The target is a barstar (barnase inhibitor) domain-containing protein from Micrococcales: MTTFLGRHSEADDHIAQLRWLGHDVRVVSGGGDKAGVLEAFASGLDLPDWFGHNWDALLDALRDLDGARGVPIELVWDHAATLREQDRDAYDTVVEILEQVADERDDLHVTVVTR

The starting design is a 94-residue minibinder: SELERATRKFFRILGKLYETIEELARAAARPGVPAEELRRIFREALKYAEQANSIGHKYREELPFLVGLASEGRAIFEALMRKIMKEYAELARQ

Backbone model:
Amino acid sequence: MTTFLGRHSEADDHIAQLRWLGHDVRVVSGGGDKAGVLEAFASGLDLPDWFGHNWDALLDALRDLDGARGVPIELVWDHAATLREQDRDAYDTVVEILEQVADERDDLHVTVVTR
Amino acid sequence: SELERATRKFFRILGKLYETIEELARAAARPGVPAEELRRIFREALKYAEQANSIGHKYREELPFLVGLASEGRAIFEALMRKIMKEYAELARQ
Repeated sequence: MTTFLGRHSEADDHIAQLRWLGHDVRVVSGGGDKAGVLEAFASGLDLPDWFGHNWDALLDALRDLDGARGVPIELVWDHAATLREQDRDAYDTVVEILEQVADERDDLHVTVVTR
Repeated sequence: SELERATRKFFRILGKLYETIEELARAAARPGVPAEELRRIFREALKYAEQANSIGHKYREELPFLVGLASEGRAIFEALMRKIMKEYAELARQ
């Protein structure tokens, strides 16, 4: 399931609350075009050097995210508004990928923060 | 219609959110409450808050008032959680 939060302090409270629950919070921030958002995910998730920097590679990387058994992974895409405003097709593609992975994995929840 | 069903589902979920917020507040007020009990109730409230947000976002053009109502419910929930987390942090130092 994917949660959409607006442009205010909700994101900070959301992250703090998830951490208090003991969930594995991973924050990815920003991206103004396809190349920028792929780099933001690669950097924010510490993806390996062989990460291909394309949509298929992003989907595969999110499917392969590894965490402790029984600990939900909480992926937060913060500052997503810039991509939505500057490259709507790339924004829609990232959201589709995020929603697909969140539907496939019971241990992954996604939050999109459009600030 | 689809919009009628979405509206009914939204308000059912919002009602569950407020019931769960009340349960959380009552549990947090009880002396010696186990932290895991608070986490369980908080996790349930978070689930309802997220479900309300998802419906409000999906129908934001057709049913624009739902987004505002979901946001108000989350603000109340967040304020309560800030207080609980502060008290829990104080207890953990003891």

The site combines a helical stretch of the target, from E10 to L21, with strand residues T2 to L5 and H109 and nearby loops. The binder faces it with helices 2 and 3. All structures and outcomes here are computed predictions, not experimental measurements. Each mutant is compared with the parent, the best design so far.

What does E50L do on binder helix 2?

Result: The mutant is predicted to bind worse. Glutamate rests against the target's H109, whereas leucine lies against T3. A purely hydrophobic side chain may suit these polar neighbours poorly.

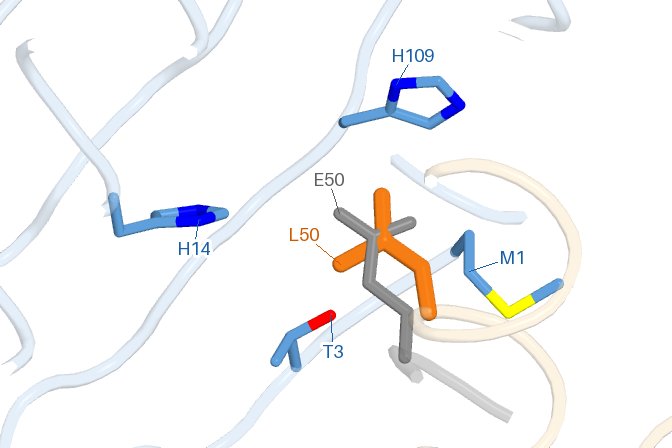
E50L, with the old side chain in gray, the new one in orange and target residues M1, T3, H14 and H109 in blue. These views use one predicted model apiece and draw its polar contacts as dashes; the discussion ignores those that don't recur across predictions.

How does M85W fare on helix 3?

Result: It is a poorer predicted binder. Methionine fits against the target's A16, Q17 and W20. Tryptophan cannot be placed reliably, so excess bulk is only a possible explanation.

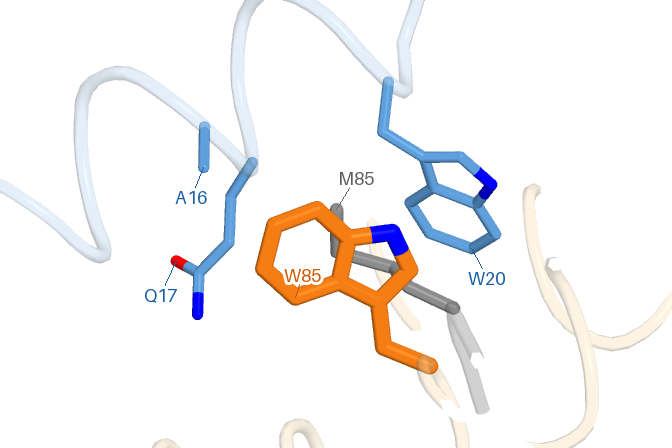
M85W beside target residues A16, Q17 and W20.

What about a small polar residue at position 50, E50S?

Result: The substitution is predicted to be neutral and is not kept. Serine trades contact with the target's H109 for a hydrogen bond to T3, perhaps an even exchange.

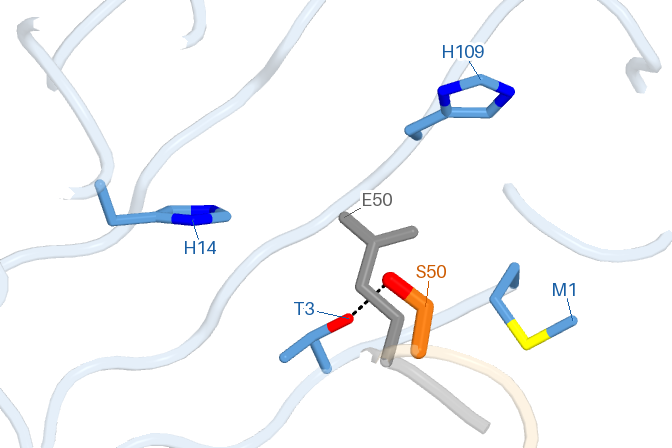
E50S with target residues M1, T3, H14 and H109.

What happens when N53Q lengthens an amide on helix 2?

Result: The change is predicted to be deleterious. Asparagine sits against the target's T3 and hydrogen-bonds to the backbone of F4. Glutamine's position is uncertain, but its extra methylene may spoil that geometry.

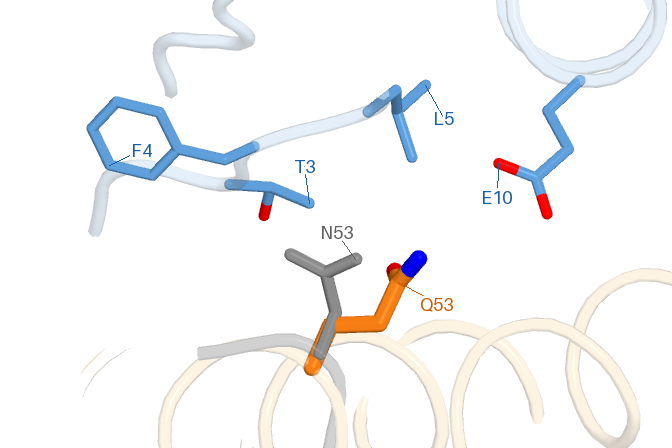
N53Q near target residues T3, F4, L5 and E10.

What does swapping a helix 2 ring for a methyl group, F42A, do?

Result: This mutant is predicted to bind far better and becomes the parent. Phenylalanine contacts the target's Q17, W20 and L21, while alanine only grazes L21. Elsewhere, binder S54 now meets target M1 and binder I84 meets W20, although binder E50 comes near the target's like-charged E74. The ring may have been keeping the surfaces from settling together.

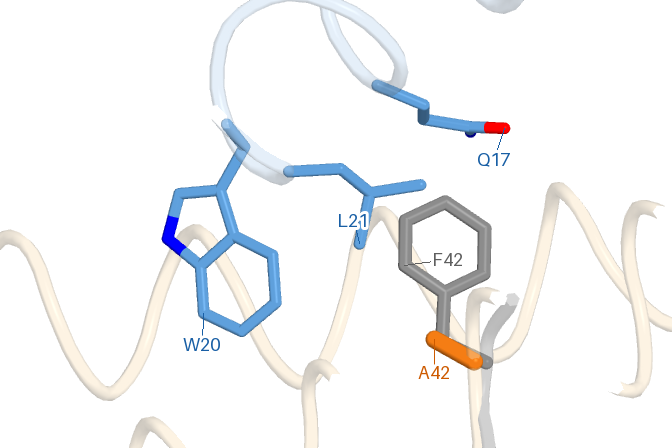
F42A facing target residues Q17, W20 and L21.

How does E78S on helix 3 compare?

Result: It is a far better predicted binder and is carried forward. Glutamate touches the target's Q17, with a hydrogen bond involving the backbone. Serine hydrogen-bonds to Q17 and nestles against D13, while binder F77 gains contact with Q17. In the starting design, E78 lies near the target's acidic E10 and D13, so removing its charge plausibly eases repulsion.

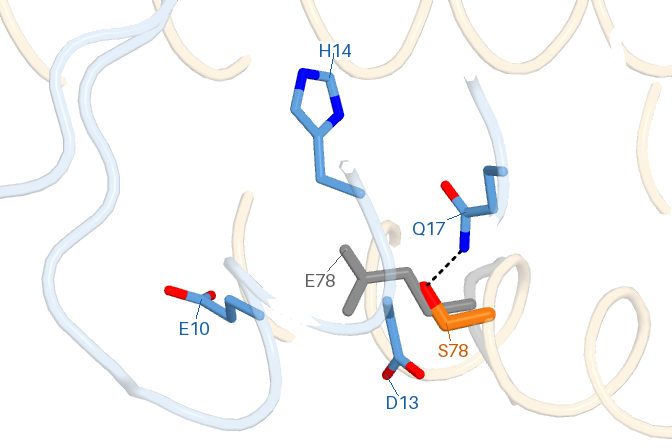
E78S among target residues E10, D13, H14 and Q17.

What about M81G, a turn further along?

Result: The mutant is predicted to bind far worse. Methionine covers the target's Q17 and W20, but glycine hardly reaches Q17, and binder S78 loses its hydrogen bond there. Lost packing is a likely cause, and glycine may also destabilize the helix.

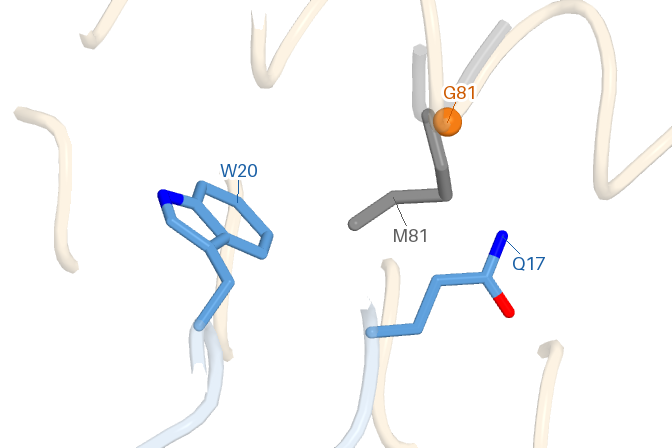
M81G beside target residues Q17 and W20.

What does N53L do on helix 2?

Result: The substitution is predicted to be strongly deleterious. Leucine keeps asparagine's contact with target T3, but its side chain cannot hydrogen-bond to the F4 backbone. Binder contacts with L5 and E10 also lapse. Together with N53Q, this suggests that both polarity and length matter here.

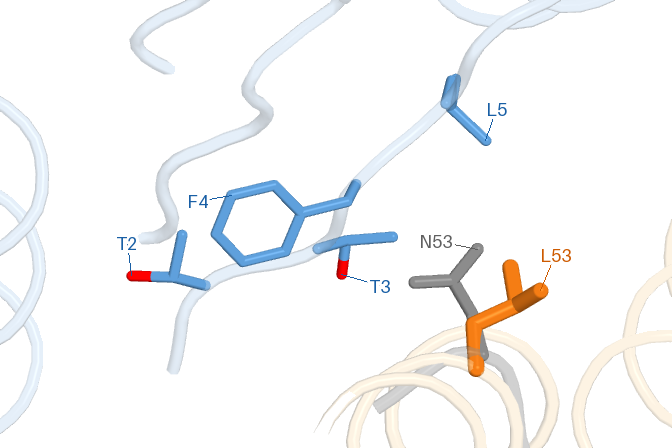
N53L alongside target residues T2, T3, F4 and L5.

How does an aromatic residue at position 50, E50Y, fare?

Result: It is predicted to bind about as well as the parent, which stays. Glutamate touches the target's M1 and hydrogen-bonds to H109, but lies near the acidic E74. Tyrosine bonds to E74 and contacts T3, H14 and H109. Losses elsewhere, including the bond from binder S71 to target E10, may cancel these gains.

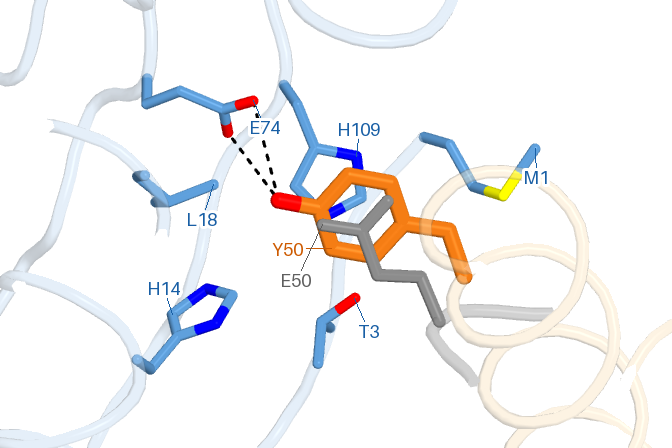
E50Y with target residues including T3, H14, E74 and H109.

Does L38F on helix 2 make a difference?

Result: It is predicted to be neutral and is set aside. Both side chains merely brush the target's W20, suggesting a peripheral position.

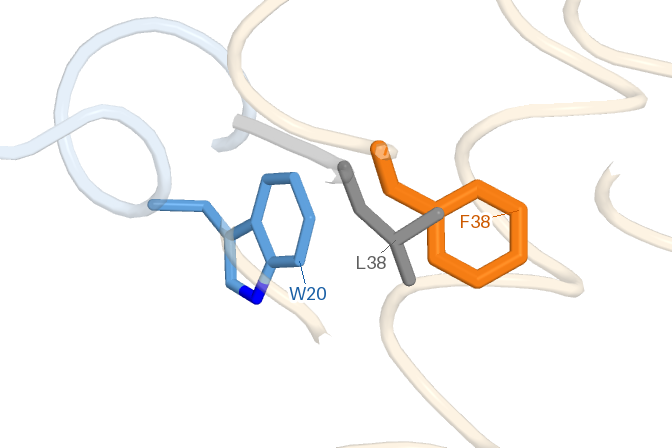
L38F near target residue W20.

What happens when H57F exchanges one ring for another on helix 2?

Result: The mutant is a poorer predicted binder. Both rings lie against the target's F4, so the local contacts do not explain it. Binder E50 does lose its hold on target H109, which may contribute.

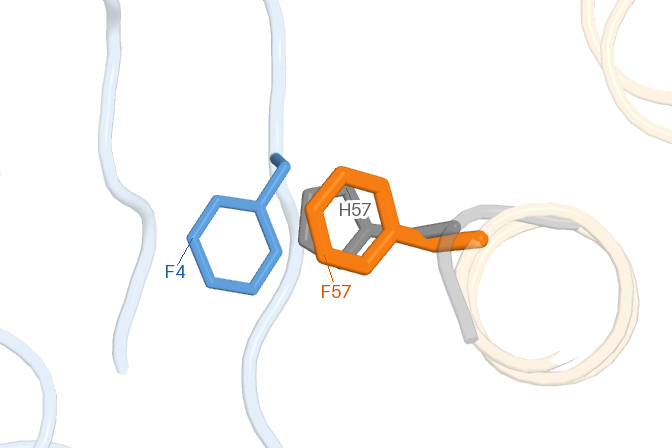
H57F beside target residue F4.

What about S71H on helix 3?

Result: This substitution is predicted to be deleterious. Histidine hydrogen-bonds to the target's E10, as serine does, and adds packing and a hydrogen bond with R7. The contacts offer no clear reason for the decline.

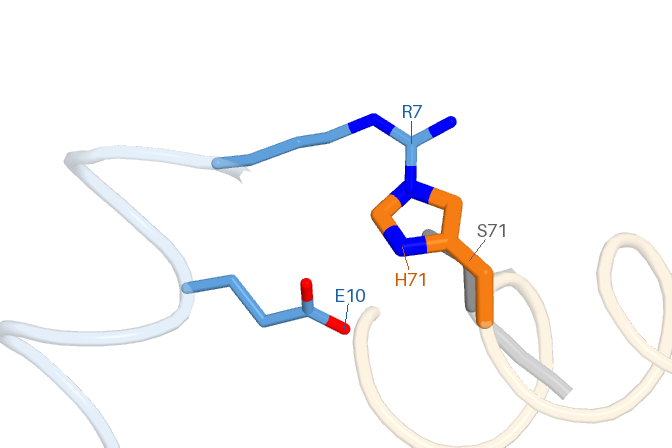
S71H with target residues R7 and E10.

How does an amide at position 50, E50N, compare?

Result: The mutant is predicted to bind better and becomes the parent. Asparagine retains contact with the target's M1 and a hydrogen bond to H109, adds a bond to T3, and removes the negative charge near E74. Leucine, serine and tyrosine also remove that charge without benefit, so bridging T3 and H109 is the likelier advantage.

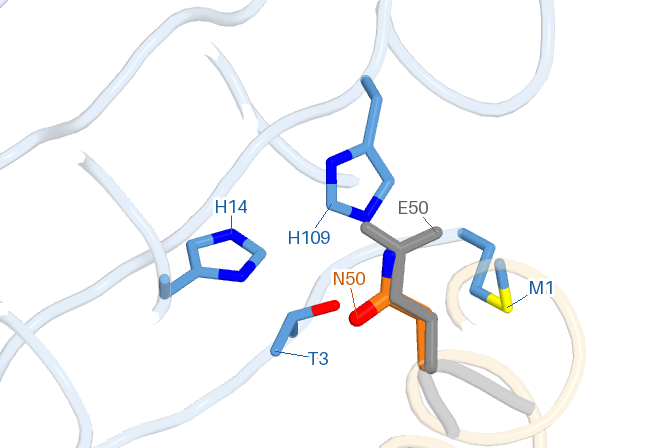
E50N among target residues M1, T3, H14 and H109.

What does L46Y do on helix 2?

Result: It gives a poorer predicted binder. Leucine sits loosely by the target's H14, Q17, L18 and L21. Tyrosine presses against L18 and hydrogen-bonds to H14 and E74. Accommodating a large ring with a polar tip may cost more than those bonds return.

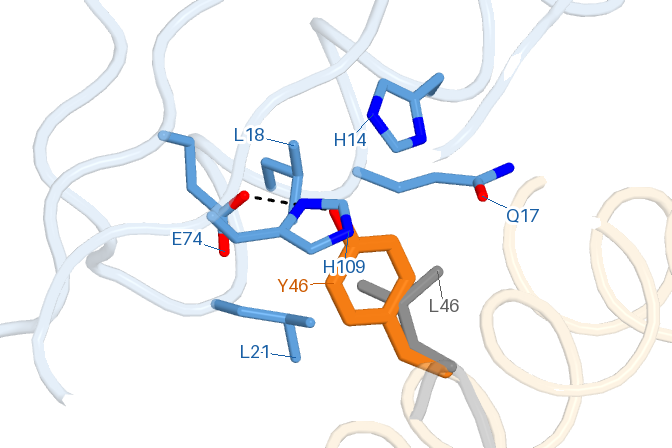
L46Y with target residues including H14, L18 and E74.

What happens when N50Q adds a methylene?

Result: The mutant is predicted to bind far worse. Glutamine still touches the target's M1 and H109, but asparagine's hydrogen bonds to T3 and H109 disappear, as does the bond from binder R43 to target H23. The longer side chain probably puts the amide out of register with its partners.

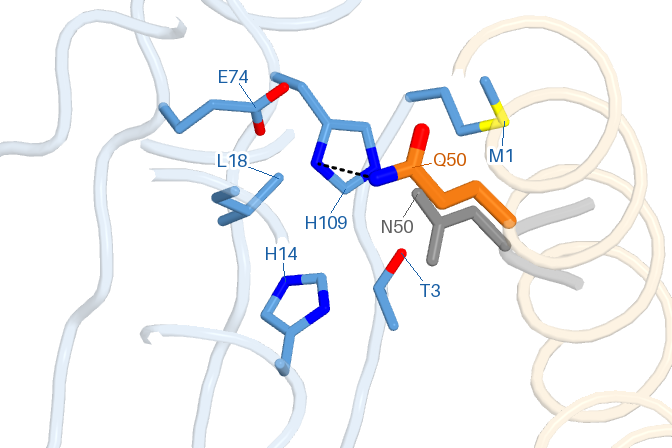
N50Q with target residues including M1, T3 and H109.

How does Y88L on helix 3 fare?

Result: It is predicted to be neutral, so the parent is unchanged. Leucine leans on the target's W20 as tyrosine does, suggesting that this contact does not need an aromatic ring.

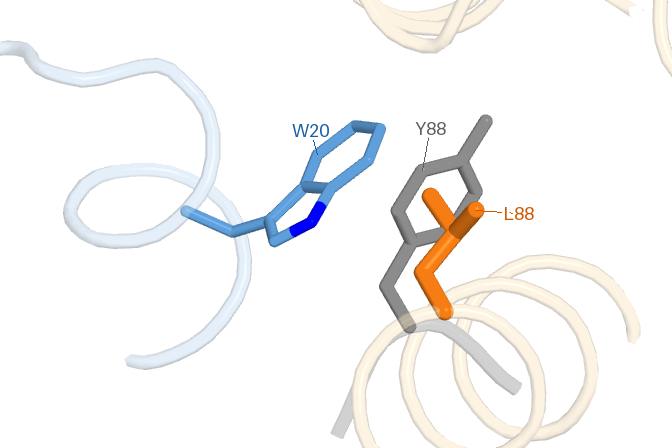
Y88L beside target residue W20.

The best design carries F42A, E50N and E78S, and is predicted to bind far better than the start, with a confidently modelled interface: SELERATRKFFRILGKLYETIEELARAAARPGVPAEELRRIAREALKYANQANSIGHKYREELPFLVGLASEGRAIFSALMRKIMKEYAELARQ

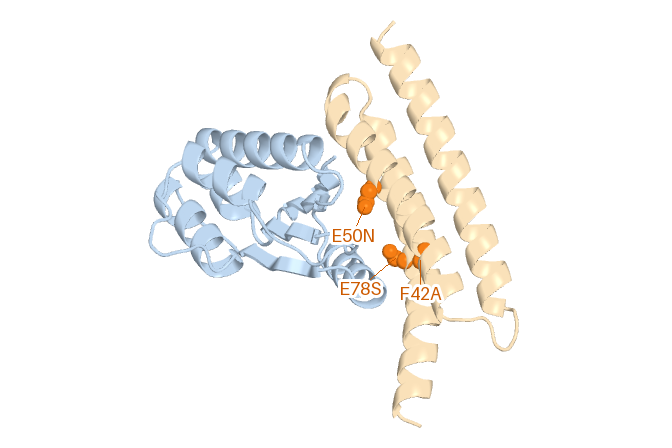
The final complex, with the target in pale blue, the binder in pale orange and the side chains changed by F42A, E50N and E78S as orange spheres.

Along the target's strands, the predictions favor short amides in precise positions. Binder N50 bridges target T3 and H109, and binder N53 bonds to the backbone of target F4, with binder H57 alongside. Glutamine and leucine are best avoided at both 50 and 53, as is phenylalanine at 57.

Against the target's helix, they favor a small, uncharged serine at binder position 78 near the acidic E10 and D13, which binder S71 and R82 engage through a hydrogen bond and a salt bridge, respectively. Around target Q17 and W20, they favor flexible hydrophobic packing from binder M81 and M85, with R39, I84 and Y88 also surrounding W20, and just an alanine at 42. They disfavor stripping the side chain from 81 or placing rings at 42, 46, 71 or 85, even where a ring makes extra contacts.